A lone tryptophan sits in a loop between helices of our target, a C_GCAxxG_C_C family protein from Bacillota. That loop and the neighbouring helices form the site for a 121-residue nanobody. Nothing here is assayed: the structures and every effect on binding are a model's predictions.

Target: MDKQRLIEDVRKKAEGYFQRGEFFCSEAVVHTINELLGWPYPAEIVRMASGFPIGVGKSGCLCGAVSGGVMALGMVYGRVHGEPMKEKMFPVAAALHDHIKELYKSTCCRVLVKDYEFASPERKAHCVRITGEVAAFIAQKLLEDEEIANKIKTLEEVASCKE

Starting nanobody: QLQLVESGGGLVQAGGSMRLSCAASGTNSPFRMGWHRQAPGKQRELVARILLLSTTYDDSVKGRFTISRDNTKNTVYLQMNSLKVEDTAVYYCAAVRMTSGGSLSDIELYWGQGTQVTVSS

Modelled complex:
Amino acid sequence: MDKQRLIEDVRKKAEGYFQRGEFFCSEAVVHTINELLGWPYPAEIVRMASGFPIGVGKSGCLCGAVSGGVMALGMVYGRVHGEPMKEKMFPVAAALHDHIKELYKSTCCRVLVKDYEFASPERKAHCVRITGEVAAFIAQKLLEDEEIANKIKTLEEVASCKE
Amino acid sequence: QLQLVESGGGLVQAGGSMRLSCAASGTNSPFRMGWHRQAPGKQRELVARILLLSTTYDDSVKGRFTISRDNTKNTVYLQMNSLKVEDTAVYYCAAVRMTSGGSLSDIELYWGQGTQVTVSS
């Protein structure tokens, strides 16, 4: 399994969804990570991410790519009713947030886009790039987790099985 | 219940082309999809599959076959060019997914009923 190729495919696919206008940032990240994991959740789960774009419904708050990324991390590290919080949930969510903050100096949508005209091609390209970076970072973290990487590998082996 | 609907098979002369289609119906849930084939007296083997933006092909079909999918549907295609008599087989669509049952542990694998491709010399 070529992990670097998978990471780049995830980046490009998430960027493509946003670039083509099929999804906004949060939706693109959730949908693409669901595919990487072998669709453990129905595709309709993406609707839960539809409110985060443009810093929570155009409020200029937390970047929608980061919000969608935290939702996607929940596919692996989240809990259901009756379970304790998994130890990795907060550290991995914080790692995503801090990675974007390091690269772009903020995770606040208002700050990230302050130098762009609303709806300009340059603003869209900037947010598409951030979306790709979030998706790629999540893919990298999932593939660095040996338990998760092994499950993705097993899925690939079954998909390639001979009878 | 999931049903895989294959189409496009039939008889074709060596050197010819054919396009197979497979659509998942009975559910809107997405699956990782691909093509396998089983020649007479042989085991079923992977022909092609696609994951995200990458493709995997059996060595015997590289450069001749192309897998693609509709980005908006659970539908995959197999374009088969420069067909050889050795490509004669029943072609099966496969659909695979991971379930979230306890730590992403269960894998579901489904097969179509197959479509016959016969390549005559």

Numbering runs sequentially along each chain, following no antibody scheme. Every mutation is made in the best nanobody so far, the incumbent.

## Trial 1

Q: With phenylalanine 31 to glutamine, serine 54 to alanine and valine 96 to tyrosine, is binding worse?

A: Yes, it is predicted to be far worse, and no reliable pose emerges. Alanine lacks the hydroxyl that binder Ser54 offers target Arg5 and Asp9, while tyrosine may crowd target Ala159. We cannot apportion the blame.

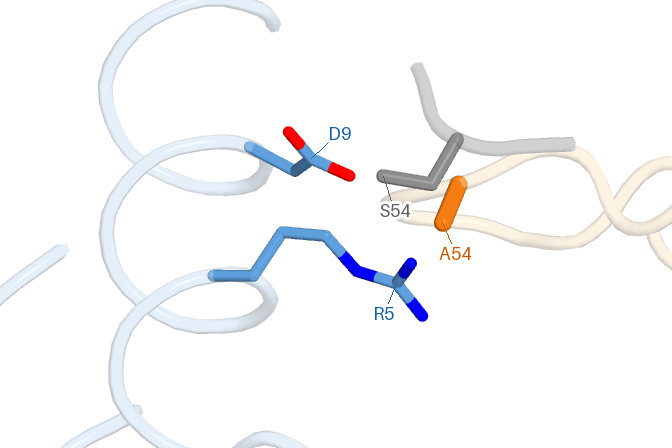
Serine 54 to alanine, overlaid on the earlier pose near target Arg5 and Asp9, with the old side chain gray, the new orange and target residues blue. In every panel, a dashed line is a polar contact in that particular model; only those that persist from model to model count as bonds in the text.

## Trial 2

Q: Do phenylalanine 31 to tyrosine and threonine 99 to tyrosine enhance binding?

A: No, they reduce predicted binding. The original residues only graze target Trp39 and Pro40, and the variant's placement is uncertain, so contacts offer no explanation.

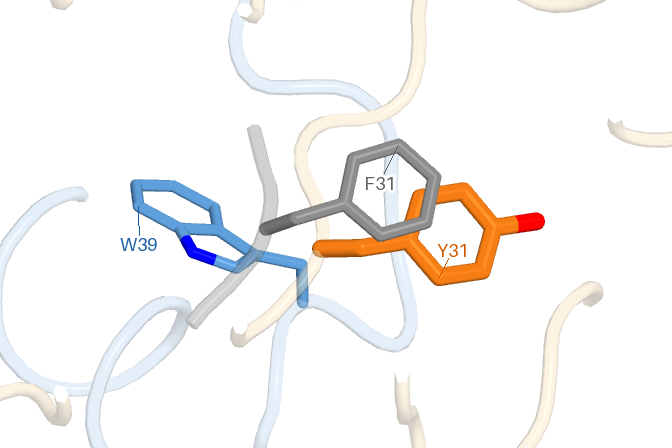
Phenylalanine 31 to tyrosine beside target Trp39.

## Trial 3

Q: What happens with phenylalanine 31 to methionine and serine 54 to tyrosine?

A: Predicted binding drops sharply, without a dependable pose. A bulky ring plausibly cannot reproduce serine's close hydrogen bonds to target Arg5 and Asp9, though methionine may contribute.

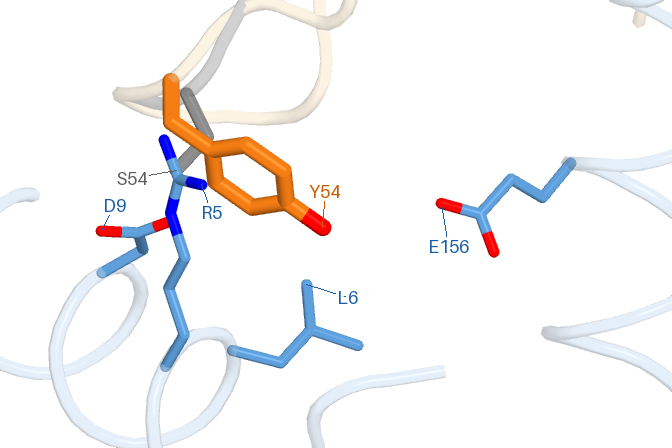
Serine 54 to tyrosine near target Arg5, Leu6 and Asp9.

## Trial 4

Q: Would a variant with asparagine 28 to tyrosine and leucine 52 to isoleucine bind better or worse?

A: Far worse, says the model, which cannot place it convincingly. Binder Asn28 is peripheral, but Leu52 nestles against target Asp9, Val10, Lys13 and Glu35. Isoleucine branches nearer the backbone and may fit poorly there.

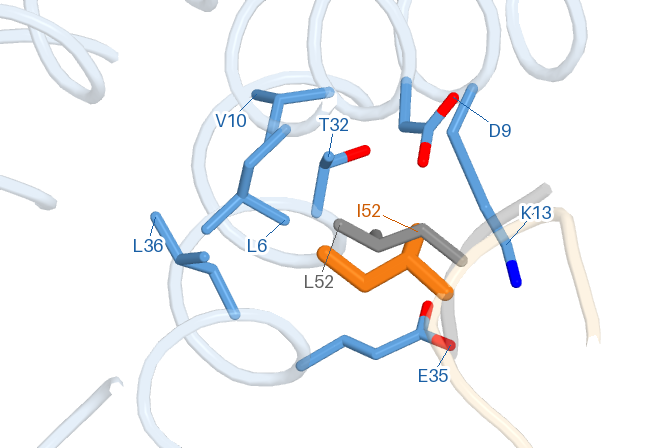
Leucine 52 to isoleucine among target Val10, Lys13 and Glu35.

## Trial 5

Q: How would you describe the impact of proline 30 to glutamine and isoleucine 107 to valine?

A: Strongly positive, by prediction, and both enter the incumbent. Each keeps its predecessor's partners: target Trp39 and Ala43 for glutamine, and target Thr154, Leu155 and Val158 for valine. Elsewhere, binder Arg97 gains hydrogen bonds to the backbone of target Trp39 and Pro40, and binder Met98 now rests against that proline. Perhaps a freer backbone or a smaller side chain lets the loops settle closer.

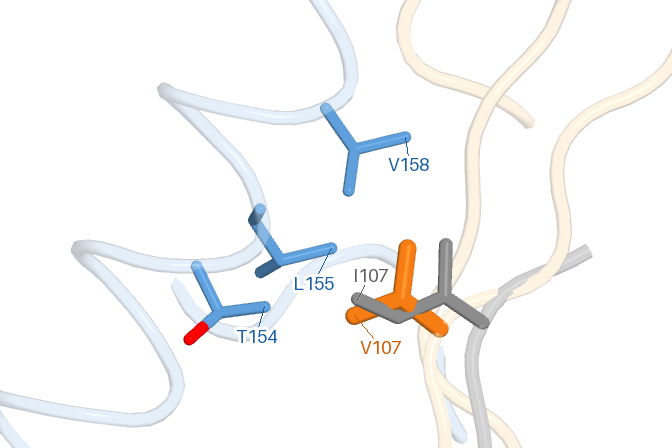
Isoleucine 107 to valine against target Thr154, Leu155 and Val158.

## Trial 6

Q: Do leucine 51 to histidine, leucine 52 to isoleucine and glycine 102 to glutamate compromise binding?

A: Yes, modelled binding suffers badly and the pose becomes uncertain. Both leucines lie against target Leu6, so added polarity or altered branching could spoil their packing. Losing glycine could also constrain CDR3.

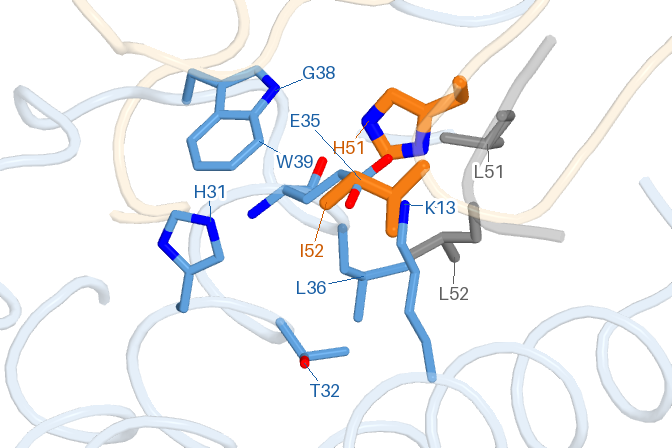
Leucine 52 to isoleucine and leucine 51 to histidine, overlaid on the earlier pose near target Lys13, Glu35 and Leu36.

## Trial 7

Q: Is binding worse with serine 54 to glutamate and valine 107 to isoleucine?

A: Yes, it is computed to be much worse. Glutamate keeps the backbone hydrogen bond to target Asp9 but replaces serine's side-chain bond with a like charge, suggesting repulsion. Isoleucine, meanwhile, loses touch with target Val158.

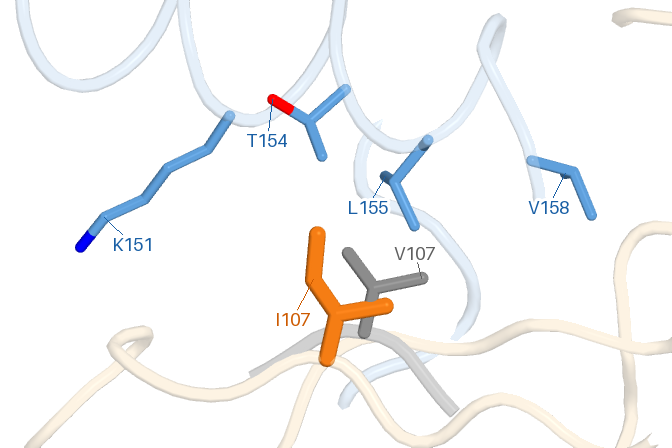
Valine 107 to isoleucine near target Thr154, Leu155 and Val158.

## Trial 8

Q: Do arginine 32 to tryptophan and serine 105 to aspartate enhance binding?

A: Yes, predicted binding improves, and both carry forward. Arginine's salt bridge with target Glu156 disappears, but tryptophan spreads across target Gly38, Leu155 and Glu156, and hydrogen-bonds to the target backbone at Glu35 instead of Leu36. Binder position 105 only brushes target Lys151 either way. The broad ring is thus the likelier cause, though it is not tested alone.

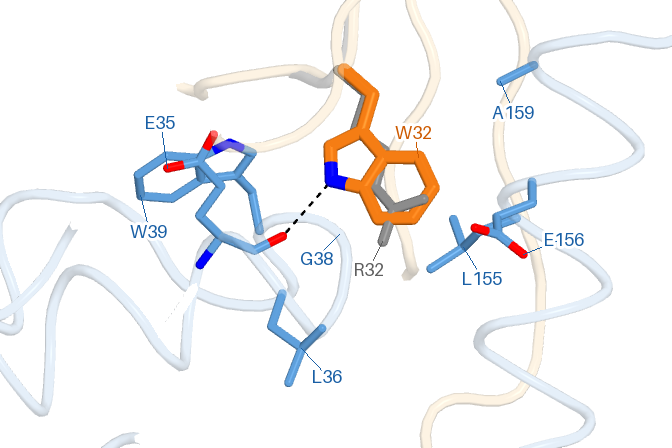
Arginine 32 to tryptophan among target Glu35, Gly38, Leu155 and Glu156.

## Trial 9

Q: What happens with glutamine 30 to proline, tryptophan 32 to arginine and aspartate 105 to serine?

A: Expected binding falls steeply. The salt bridge to target Glu156 returns, but the ring's packing goes, as does binder Arg97's bond to target Trp39. An exposed charge pair apparently cannot repay those losses.

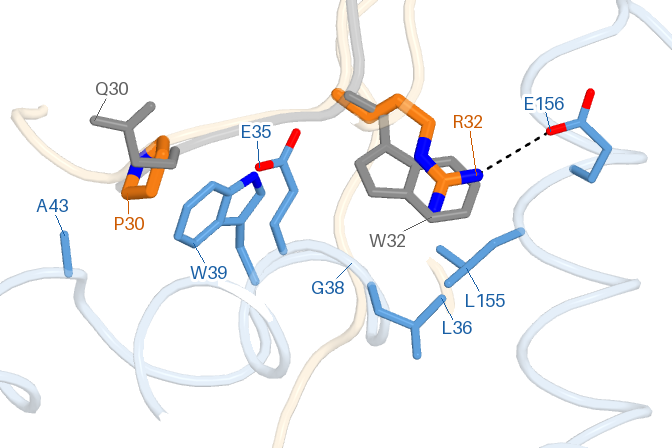
Tryptophan 32 to arginine and glutamine 30 to proline near target Trp39, Ala43 and Glu156.

## Trial 10

Q: Would a variant with leucine 53 to serine, serine 100 to glutamine and leucine 104 to isoleucine bind the target better or worse than the incumbent?

A: Worse, the model predicts. Binder Ser53 hydrogen-bonds to the target backbone but gives up leucine's packing along target Lys12 and Lys13. Glutamine leaves target Pro40 and Tyr41 for Pro42, and isoleucine loses a backbone bond to target Lys151. Any of these could matter.

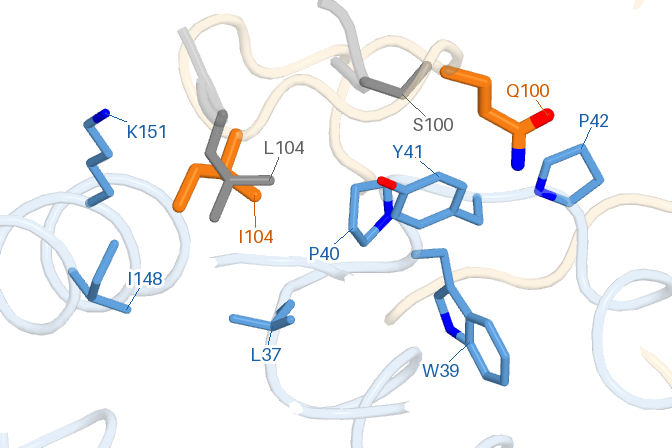
Leucine 104 to isoleucine and serine 100 to glutamine near target Pro40, Pro42 and Lys151.

## Trial 11

Q: What is the impact of phenylalanine 31 to methionine, serine 54 to arginine and leucine 104 to asparagine?

A: Negative, by prediction. You might expect arginine to pair with target Asp9, yet it merely leans on target Arg5, and serine's hydrogen bonds vanish. Polar asparagine also abandons leucine's contacts with target Pro40 and Lys151.

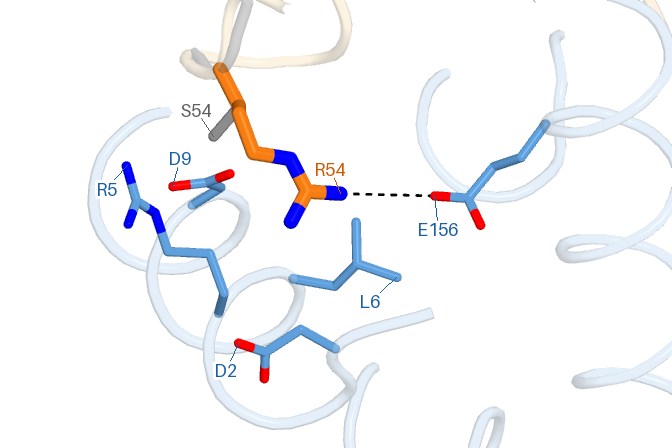
Serine 54 to arginine near target Arg5 and Asp9.

## Trial 12

Q: Is binding compromised by phenylalanine 31 to leucine, tryptophan 32 to tyrosine and threonine 99 to asparagine?

A: Yes, severely in the model, with no trustworthy pose. Binder positions 31 and 99 hardly reach the target, so suspicion falls on tyrosine, which may not span target Gly38, Leu155 and Glu156 as tryptophan does.

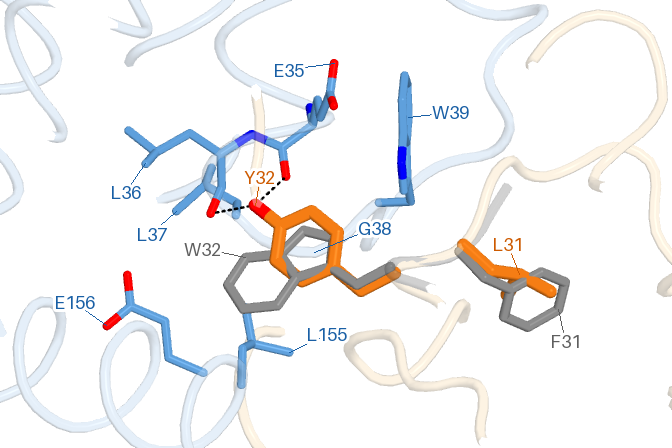
Tryptophan 32 to tyrosine and phenylalanine 31 to leucine near target Gly38, Trp39 and Leu155.

## Trial 13

Q: Is a variant with arginine 97 to leucine and leucine 109 to methionine worse at binding?

A: Yes, it is predicted to be far worse, and its position is unresolved. Leucine's side chain cannot donate arginine's hydrogen bonds to target Trp39 and Pro40. Methionine may also disturb packing against target Val158.

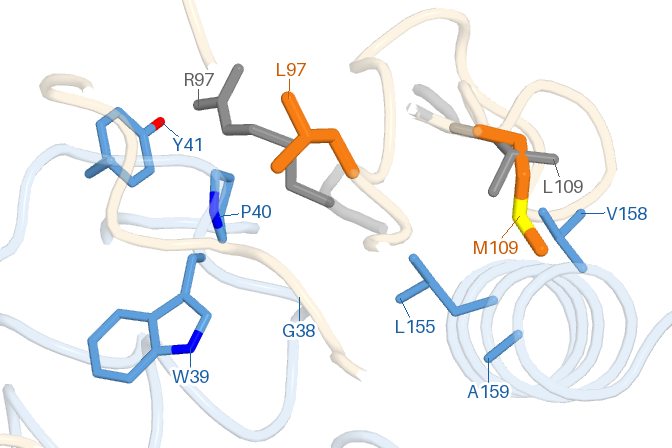
Arginine 97 to leucine and leucine 109 to methionine, overlaid on the earlier pose near target Trp39, Pro40 and Val158.

## Trial 14

Q: Do glutamine 30 to leucine, arginine 49 to aspartate and arginine 97 to leucine enhance binding?

A: No, computed binding is greatly reduced, and no clear pose forms. Binder Arg97's donors are again missing. Aspartate may also be too short to keep binder Arg49's contacts with target Ala159 and Ser160.

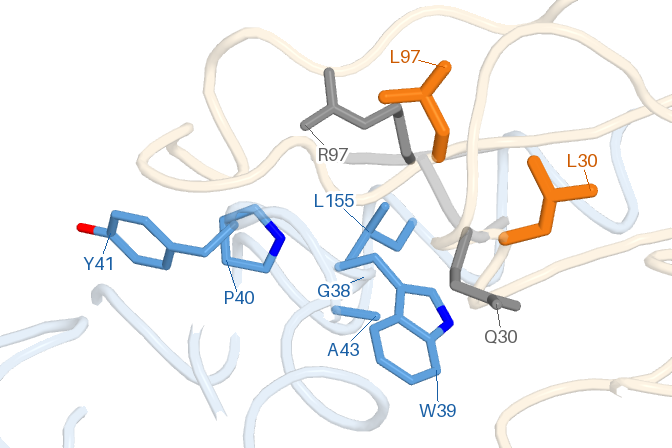
Arginine 97 to leucine and glutamine 30 to leucine, overlaid on the earlier pose near target Trp39, Pro40 and Ala43.

## Trial 15

Q: What happens with phenylalanine 31 to tyrosine and methionine 98 to arginine?

A: Predicted binding stays about level, so the incumbent stands. Arginine preserves methionine's backbone bond to target Gly38 and much of its packing. Its new bonds to the backbone of target Leu37 and Lys151 may be offset by those that binder Arg97 and Leu104 lose.

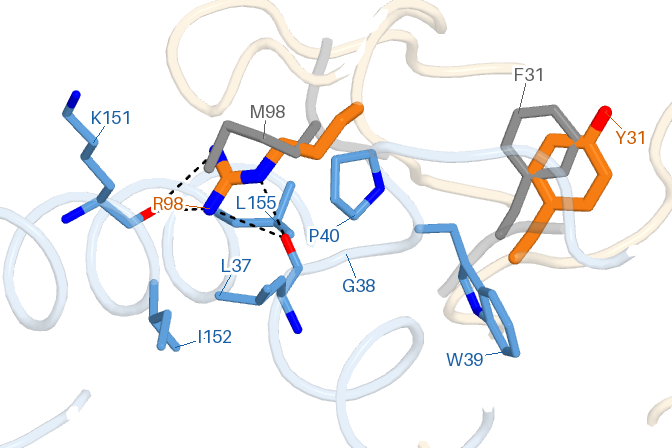
Methionine 98 to arginine and phenylalanine 31 to tyrosine near target Leu37, Gly38, Trp39 and Lys151.

## Trial 16

Q: Would the nanobody bind better or worse with leucine 52 to valine, serine 54 to isoleucine and leucine 104 to tyrosine?

A: Far worse, by prediction. Tyrosine adds contacts with target Leu37 and Ile148, but valine loses target Val10 and Glu35, and isoleucine covers target Asp9 without hydrogen-bonding to it. Shielding a charge from water without a partner is usually costly.

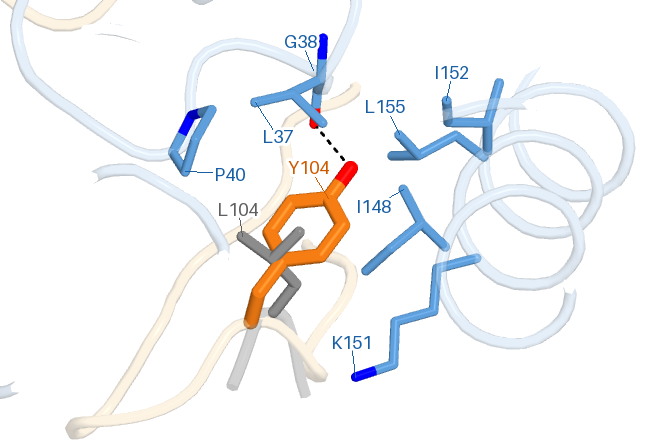
Leucine 104 to tyrosine among target Leu37, Pro40, Ile148 and Lys151.

## Trial 17

Q: How would you describe the impact of phenylalanine 31 to tyrosine, leucine 51 to isoleucine and serine 100 to glycine?

A: Positive, the model predicts, and all three are kept. Their own contacts do not explain it: tyrosine still skims target Trp39, isoleucine withdraws from target Leu6 and Glu156, and glycine releases target Pro40 and Tyr41. However, binder Gly101 and Gly102 now bond to those last two through their backbones, and binder Arg49 bonds to the backbone of target Glu156. Added flexibility may let CDR3 follow the target loop.

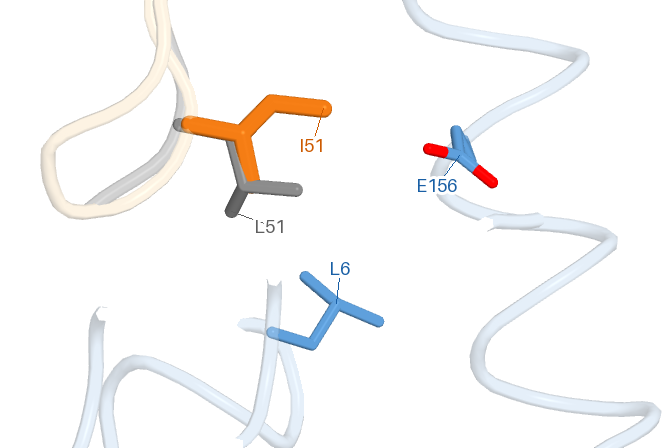
Leucine 51 to isoleucine near target Leu6 and Glu156.

## What this target wants

The best design comes from trial 17 and is predicted to bind far better than the start. It carries Gln30, Tyr31, Trp32, Ile51, Gly100, Asp105 and Val107.

Final nanobody: QLQLVESGGGLVQAGGSMRLSCAASGTNSQYWMGWHRQAPGKQRELVARIILLSTTYDDSVKGRFTISRDNTKNTVYLQMNSLKVEDTAVYYCAAVRMTGGGSLDDVELYWGQGTQVTVSS

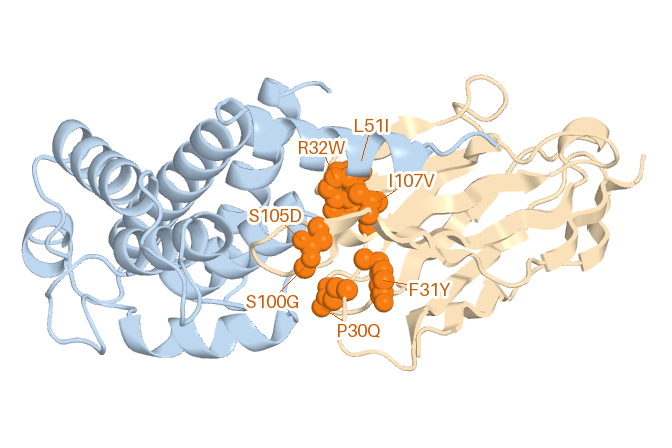
The final complex, with the target pale blue, the binder pale orange and side chains that differ from the start as orange spheres.

Because mutations come in groups, individual preferences remain inferences. At the target's Gly38 to Tyr41 loop, the predictions favor hydrogen bonds, supplied by binder Arg97 and a flexible, glycine-rich CDR3 backbone. They also favor binder Gln30 and Leu104 alongside, and a long side chain at 98, either methionine or arginine.

Along the target's last helix, they favor packing from the binder's broad Trp32, compact Val96 and Val107, and Leu109. At the first helix, they favor binder Leu52 and Leu53, with small, polar Ser54 bonding to target Asp9.

The predictions argue against bulk, charge or loss of the hydroxyl at binder position 54, branching near the backbone at 52, leucine at 97, and trading Trp32's packing for a salt bridge.